# Designing an antibody Fv against a J domain-containing protein

The target, a J domain-containing protein from Pseudomonadota: MRDPYEVLGVTPTAADEAIKTAYRKAARLYHPDKNPDPSAAARFRDIQAAYELLADPARRRDYDLLRQRNLIDDPLAEATSLWASYIEKVIS

The starting Fv, numbered sequentially along each chain: VH: QVQLQQSGSEMARPGASVKLPCKASGDTISPGGFHWVKQRHGHGPEWIGNIYLVLDLVNYAEKFKNKVTLTVDRSSRTVYMHLSRLTSEDSAVYYCTRFGFLRSYLYWGQGTSLTVSS VL: DILMTQTPLSLPVSLGDQASISCRSSQNLLYSDGGNDLEWYLQRPGQSPKLLIYKASNRASGVPDRFSGSGSGTDFTLKISRVEAEDLGIYYCFQAAHMRITFGGGTKLEIK

Predicted structure:
């Protein structure tokens, strides 16, 4: 699962309003009713998931903390594991 | 957790309009939006449309685009479905629904039973 | 829109029987992530739908292991290995993309 900041095209230090603006732009671009690209639905789902994580201050703080701790060792592997772990915690 | 509170029963006369509420509580961040579903007695459910609160977008099934208007009151976190020019065919149970966190699965309101009669 | 077709419309059973319900979609529901975007719900009289199976084959939390979902692409099956009284009601399959939800016509599971 991709890093939500990369999915939205913003830096990890972006302000909440910048994240919302990026989400609205990306989600409107890939909206399946407006975008005939076969991959638009998958991109739209990723964009929505990224915003759902980053829009909540508590979820964002938890993600940022774990992301920062894990960037030194293996950033790609740790970001993927963090995302999967967070999903499992919230779903269960 | 998401909870969707709907009114239980609504009565209306033919030709009138009605406004059905769906109030969300719990995890209220929902970029996937809110959907409305109609189920007539003895029939299968059918999708009416959806409203995306952060995107400010509304989509309707073709059958319903001239019958239904979806709106939101953001301060009370309530989505409304407005039905106009009511007929007996509008008598049904109307459900609101939305996905849980990270598109886990759908949460459903208890439904509003609308009766349109003379 | 994606059309969803369920068979049978009515399925009379005795308690303890196996039951099998078929769902067919007009379009392939297999997405590039390997998931089939199909859910199975049970609706008891006067109640909201209750999720049984998501992504075609995953049981929802609290759903007994006598329920199993299978299939891929356009053809899907829900099986109940030993029907119990609480399993009676109307079963729906549906696809639930972010934009639109479409439903099967329902299968009423009832005592013979």

All structures here are computed rather than measured, so read every effect on binding as a prediction.

## Heavy-chain position 52

Q: Is predicted binding better after heavy-chain Y52T, or not?

A: Not. It is far worse. Tyr52, in CDR-H2, packs against the target's Phe44, and with the shorter threonine the Fv finds no dependable placement. The starting sequence remains the working design.

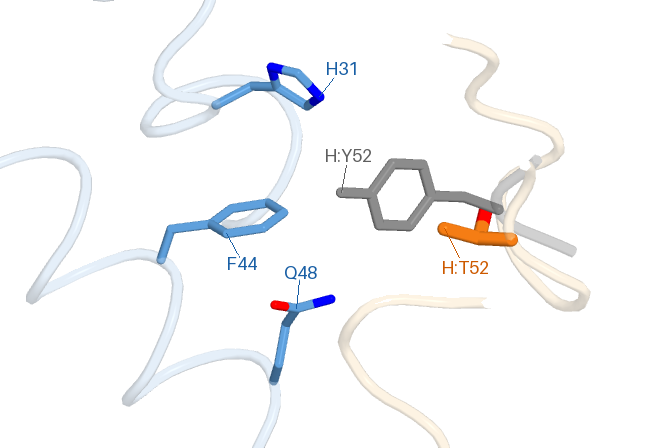
Heavy-chain Y52T laid onto the earlier pose near target His31, Phe44 and Gln48, with the old side chain gray, the new one orange and target residues blue. Here and below, any dashes link polar atoms that lie close in one sampled model; the discussion ignores those that don't recur across predictions.

Q: Does heavy-chain Y52A strengthen or weaken the modelled complex?

A: Weakens it, greatly. Alanine removes the ring that meets the target's Phe44, probably leaving a gap, and the docking is again uncertain.

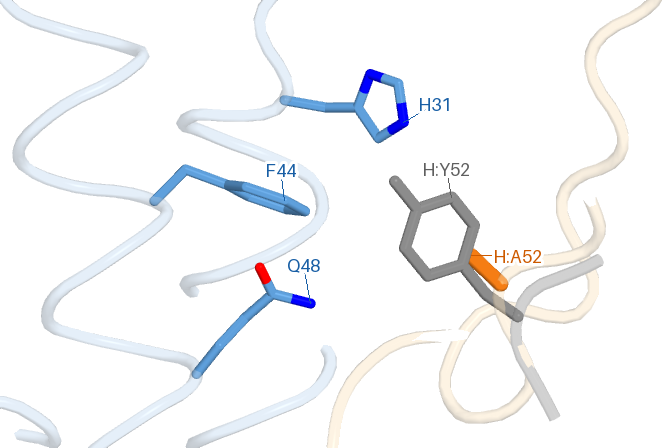
Heavy-chain Y52A laid onto the earlier pose near target His31, Phe44 and Gln48.

Q: Does heavy-chain Y52E represent an improvement in predicted binding?

A: Yes, an improvement, and it enters the working design. Glu52 trades packing on the target's Phe44 for a hydrogen bond to its His31, although heavy-chain Pro31 loses backbone hydrogen bonds to target Tyr23 and Gln48. This position seems to need enough length to reach a partner, with or without a ring.

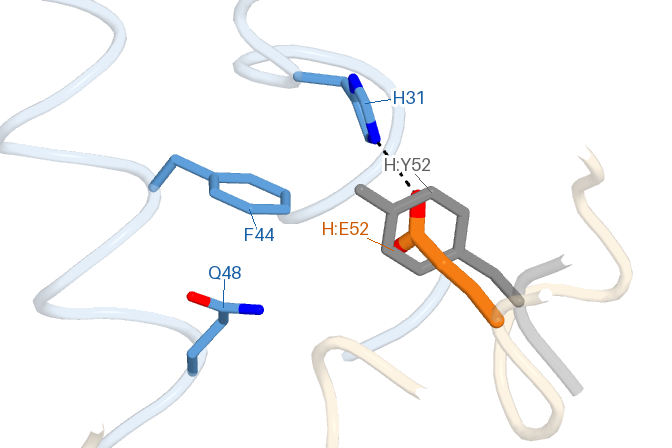
Heavy-chain Y52E with target His31, Phe44 and Gln48.

## Around the target's Arg45 and Ile91

Q: Is light-chain K55E a predicted gain, loss or wash?

A: A large loss. Lys55, in CDR-L2, lies near the target's positively charged Arg45, so reversing its charge looks attractive. Yet the variant has no reliable binding mode, which the contacts do not explain.

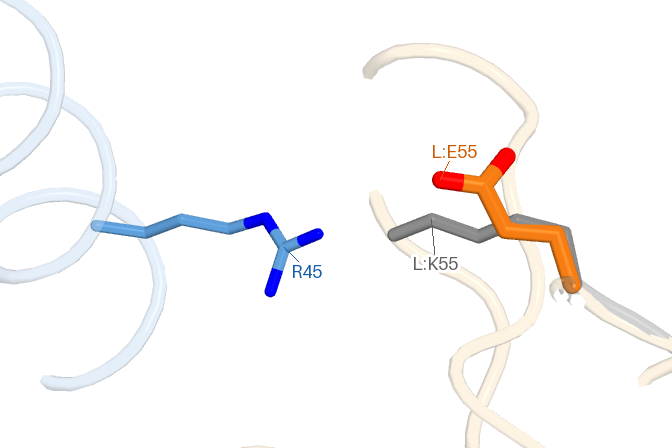
Light-chain K55E laid onto the earlier pose beside target Arg45.

Q: If the working design acquires heavy-chain E52S, L102I and R103Y, which way is binding expected to move?

A: Sharply downward. Ser52 loses the hydrogen bond to target His31. In CDR-H3, Ile102 keeps a backbone bond to target Glu52 but shifts its packing from Ala49 and Ile87 to Glu52 and Leu53, while Tyr103 leaves the target's Arg45 for Ile87. Another short side chain at 52 is a plausible cause, but this trial cannot separate the three changes.

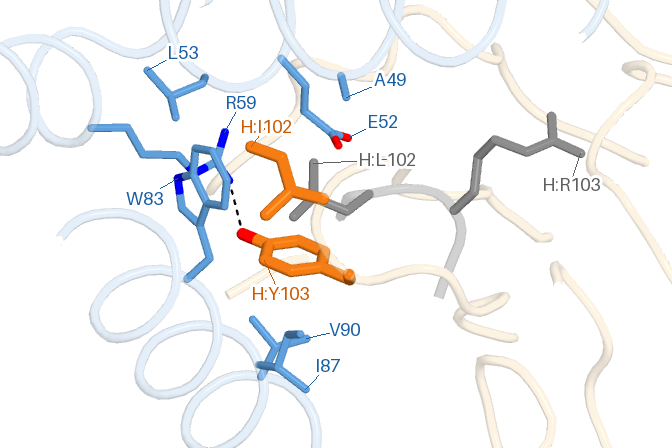
Heavy-chain L102I and R103Y with target Ala49, Glu52, Leu53, Arg59 and Ile87.

Q: Is the light-chain S61R variant predicted to bind worse than the working design?

A: No, it is about equivalent, and is not kept. Ser61, in CDR-L2, has no lasting contact with the target. Arginine reaches the target's terminal Ser92, but this peripheral contact apparently adds little.

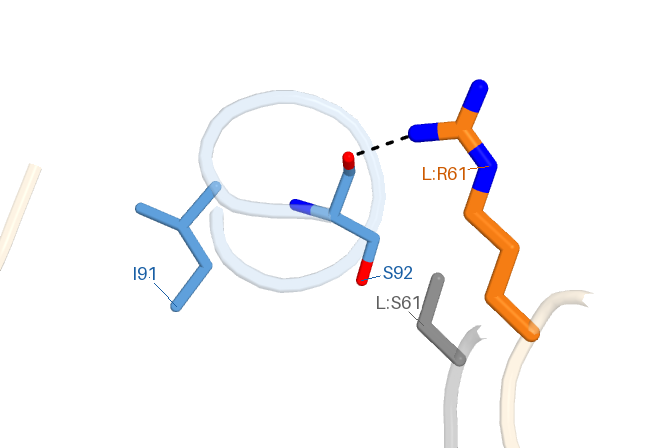
Light-chain S61R with target Ile91 and Ser92.

Q: Is modelled binding better after heavy-chain L57T, L102T and S104D, or not?

A: Not. It is much worse, with no settled position for the Fv. Beforehand, Leu57 grazes target His31 and Lys34, Leu102 packs on Ala49 and Ile87, and Ser104 rests against Ile91. Putting polar threonine and charged aspartate against those hydrophobic residues may be costly, though no change is tested alone.

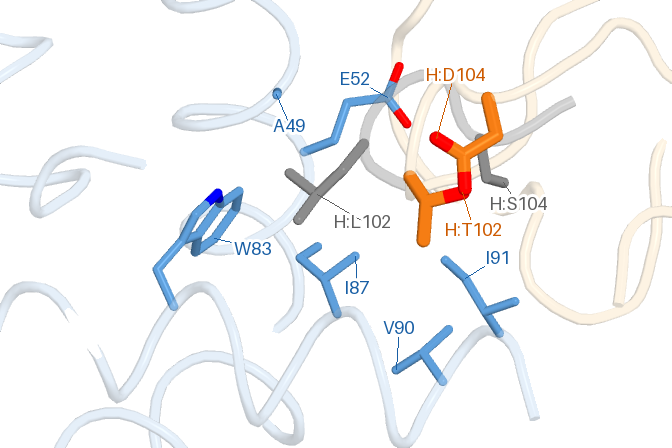
Heavy-chain L102T and S104D with target Ala49, Glu52, Ile87, Val90 and Ile91.

## CDR-H2 and the target's Tyr23 helix

Q: Does heavy-chain V54P strengthen or weaken the predicted complex?

A: Weakens it severely, leaving no convincing arrangement. Val54 packs on the target's Lys20, Tyr23 and Tyr51, and its backbone hydrogen-bonds to Arg24. Proline restricts the backbone and may distort the loop that makes these contacts.

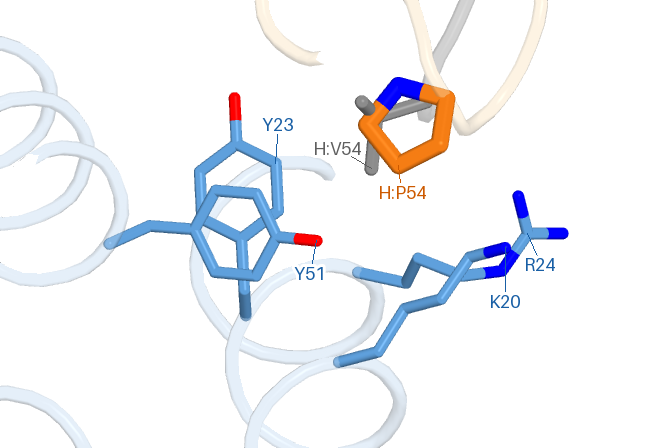
Heavy-chain V54P laid onto the earlier pose near target Lys20, Tyr23, Arg24 and Tyr51.

## CDR-H3 and the surrounding loops

Q: Do heavy-chain L102I and Y107S with light-chain D37N improve predicted binding?

A: No, they are a major regression, and the complex cannot be modelled with confidence. Asparagine removes the charge behind Asp37's salt bridge to target Arg45. Isoleucine reshapes the side chain lying on target Ala49 and Ile87, while Tyr107 has no regular target contact to lose. Any of the three could contribute.

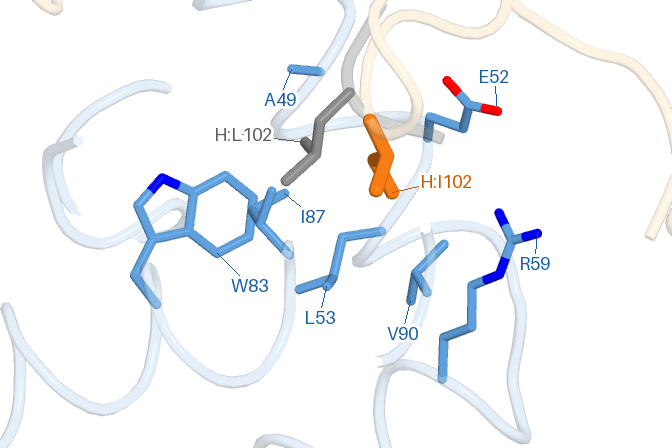
Heavy-chain L102I with target Ala49, Glu52, Leu53, Arg59 and Ile87.

Q: Are heavy-chain D27Y, N59G and F101V together a predicted gain, loss or wash?

A: A loss. Tyr27 gives up the salt bridge to target Arg59, and Gly59 drops faint contacts with His31 and Asp33. Phe101 packs on target Glu52, Arg59, Tyr86 and Val90, whereas valine only brushes the first two. Heavy-chain Glu52 also loses its bond to His31. New contacts, including a hydrogen bond from light-chain Ser32 to target Asp46, seem too little to compensate.

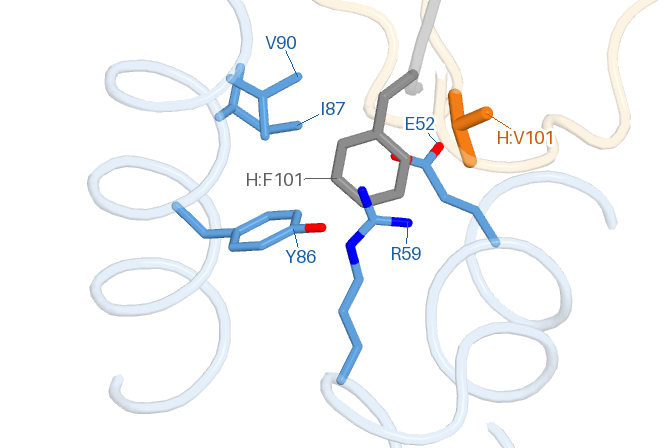
Heavy-chain F101V with target Glu52, Arg59, Tyr86, Ile87 and Val90.

Q: If the working design takes on heavy-chain L102Y, which way does modelled binding move?

A: Downward. Tyrosine keeps leucine's packing on target Ala49 and Ile87 and its backbone bond to Glu52, and adds Val90 and Ile91. The contacts do not account for the decline; perhaps a rigid ring with a polar tip fits this patch less comfortably.

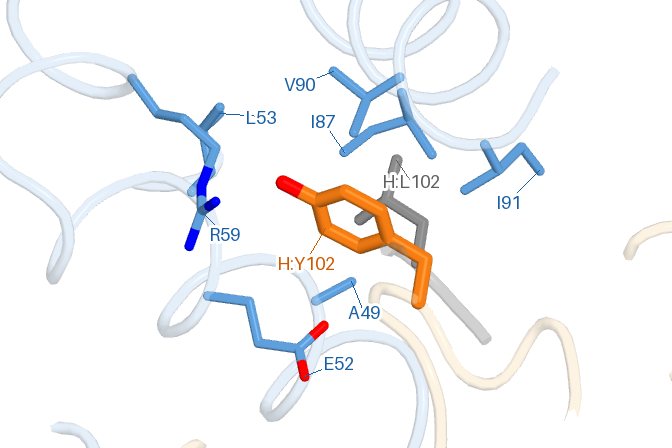
Heavy-chain L102Y with target Ala49, Glu52, Ile87, Val90 and Ile91.

Q: Is the heavy-chain Y105N variant expected to bind worse than the working design?

A: No, it is much the same. Neither side chain consistently touches the target, which probably explains the tolerance. Tyr105 stays.

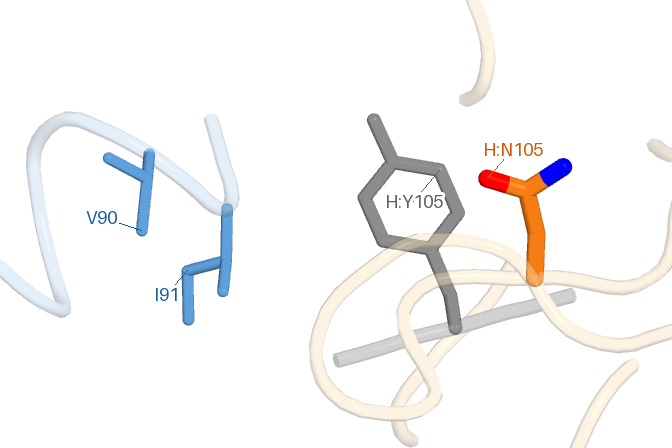
Heavy-chain Y105N with target Val90 and Ile91.

Q: Is predicted binding better after light-chain A96T, or not?

A: Better, yes, and the change is carried forward. Neither residue at this CDR-L3 position holds a target contact. Elsewhere, heavy-chain Ile29 now packs on target Ala55, heavy-chain Arg103 hydrogen-bonds to Gln48, and light-chain Tyr31 hydrogen-bonds to Asp46. The effect looks indirect, perhaps through repositioning of the loops.

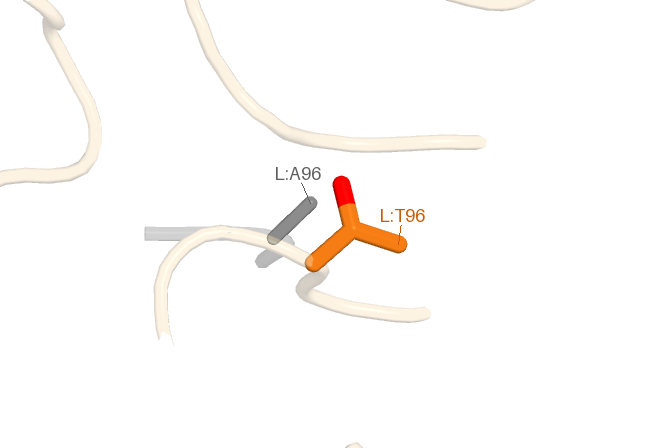
Light-chain A96T, with no target residue close enough to draw.

Q: Do heavy-chain G100S and F101Y with light-chain D33N strengthen or weaken the computed complex?

A: They strengthen it, and all three join the working design. Gly100 only skims the target's Glu52, whereas serine hydrogen-bonds to it. Phe101 lies on target Glu52, Arg59 and Val90; Tyr101 instead packs on Arg45, Gln48 and Ala49, with backbone hydrogen bonds to Arg45 and Glu52. Light-chain Asn33 loses aspartate's contact with target Met1.

Heavy-chain Leu102 gives up its backbone bond to target Glu52 but gains Leu53 and Arg59, and heavy-chain Arg103 moves away from the like charge of Arg45. CDR-H3 appears to reseat as a whole, and no single change can take the credit.

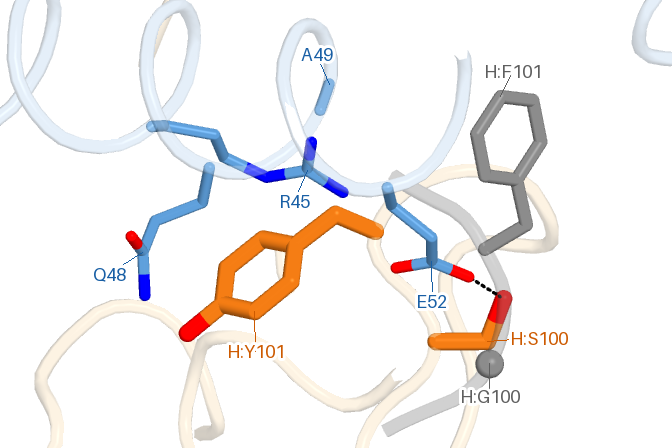
Heavy-chain F101Y and G100S, with the old binder laid onto the new pose, near target Arg45, Gln48, Ala49 and Glu52.

Q: Do heavy-chain V54A, L57Y and F99Y represent an improvement in predicted binding?

A: No, a regression. Ala54 keeps its contact with target Tyr23 and its backbone bond to Arg24, but no longer reaches Lys20 or Tyr51. Tyr57 turns a slight touch on target His31 into packing and hydrogen-bonds to Asp33, while position 99 remains marginal. Heavy-chain Ser104 also loses a hydrogen bond to target Arg45. Such losses may outweigh what Tyr57 adds.

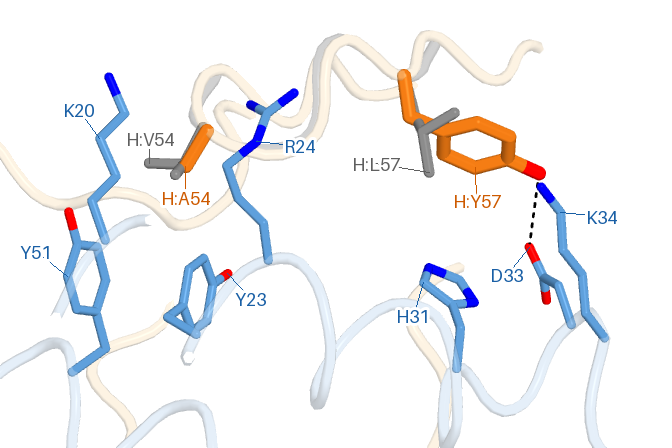
Heavy-chain V54A and L57Y with target Lys20, Tyr23, Arg24, His31, Asp33 and Tyr51.

## The interface as a whole

The best design carries heavy-chain Y52E, G100S and F101Y with light-chain D33N and A96T. Its interface is modelled confidently, and it is predicted to bind far better than the start.

Its sequence: VH: QVQLQQSGSEMARPGASVKLPCKASGDTISPGGFHWVKQRHGHGPEWIGNIELVLDLVNYAEKFKNKVTLTVDRSSRTVYMHLSRLTSEDSAVYYCTRFSYLRSYLYWGQGTSLTVSS VL: DILMTQTPLSLPVSLGDQASISCRSSQNLLYSNGGNDLEWYLQRPGQSPKLLIYKASNRASGVPDRFSGSGSGTDFTLKISRVEAEDLGIYYCFQTAHMRITFGGGTKLEIK

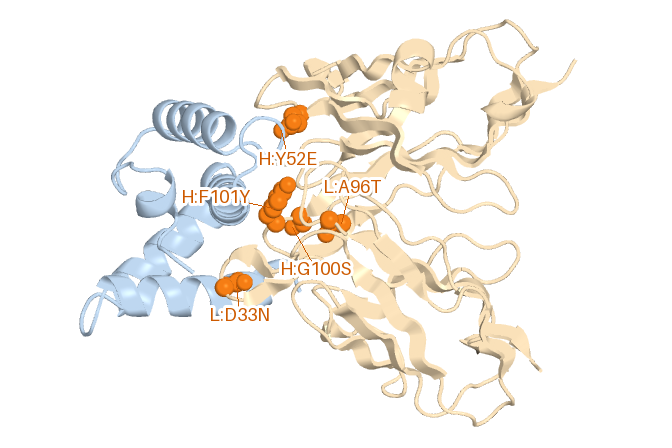
The whole final complex, with the target pale blue, the binder pale orange and side chains that differ from the start as orange spheres.

In CDR-H2, the predictions favor glutamate at heavy-chain 52 to reach target His31, and hydrophobic Val54 and Leu55 against the Tyr23 helix. In CDR-H3, they favor Ser100 and Tyr101, adopted together, to engage target Glu52 and Arg45, with leucine at 102 spanning Ala49, Leu53 and Ile91. Light-chain Thr96 seems to help indirectly.

Acidic side chains meet the target's arginines: heavy-chain Asp27 pairs with Arg59, heavy-chain Asp56 with Arg24, and light-chain Asp37 with Arg45. None of these is tested alone.

The models argue against short side chains at heavy-chain 52, proline at 54, tyrosine at 102 and glutamate at light-chain 55. They also disfavor combinations that shrink heavy-chain Val54 or the ring at 101, replace Leu102 or remove a salt bridge. Neither an extra contact nor an apparent charge match guarantees better predicted binding.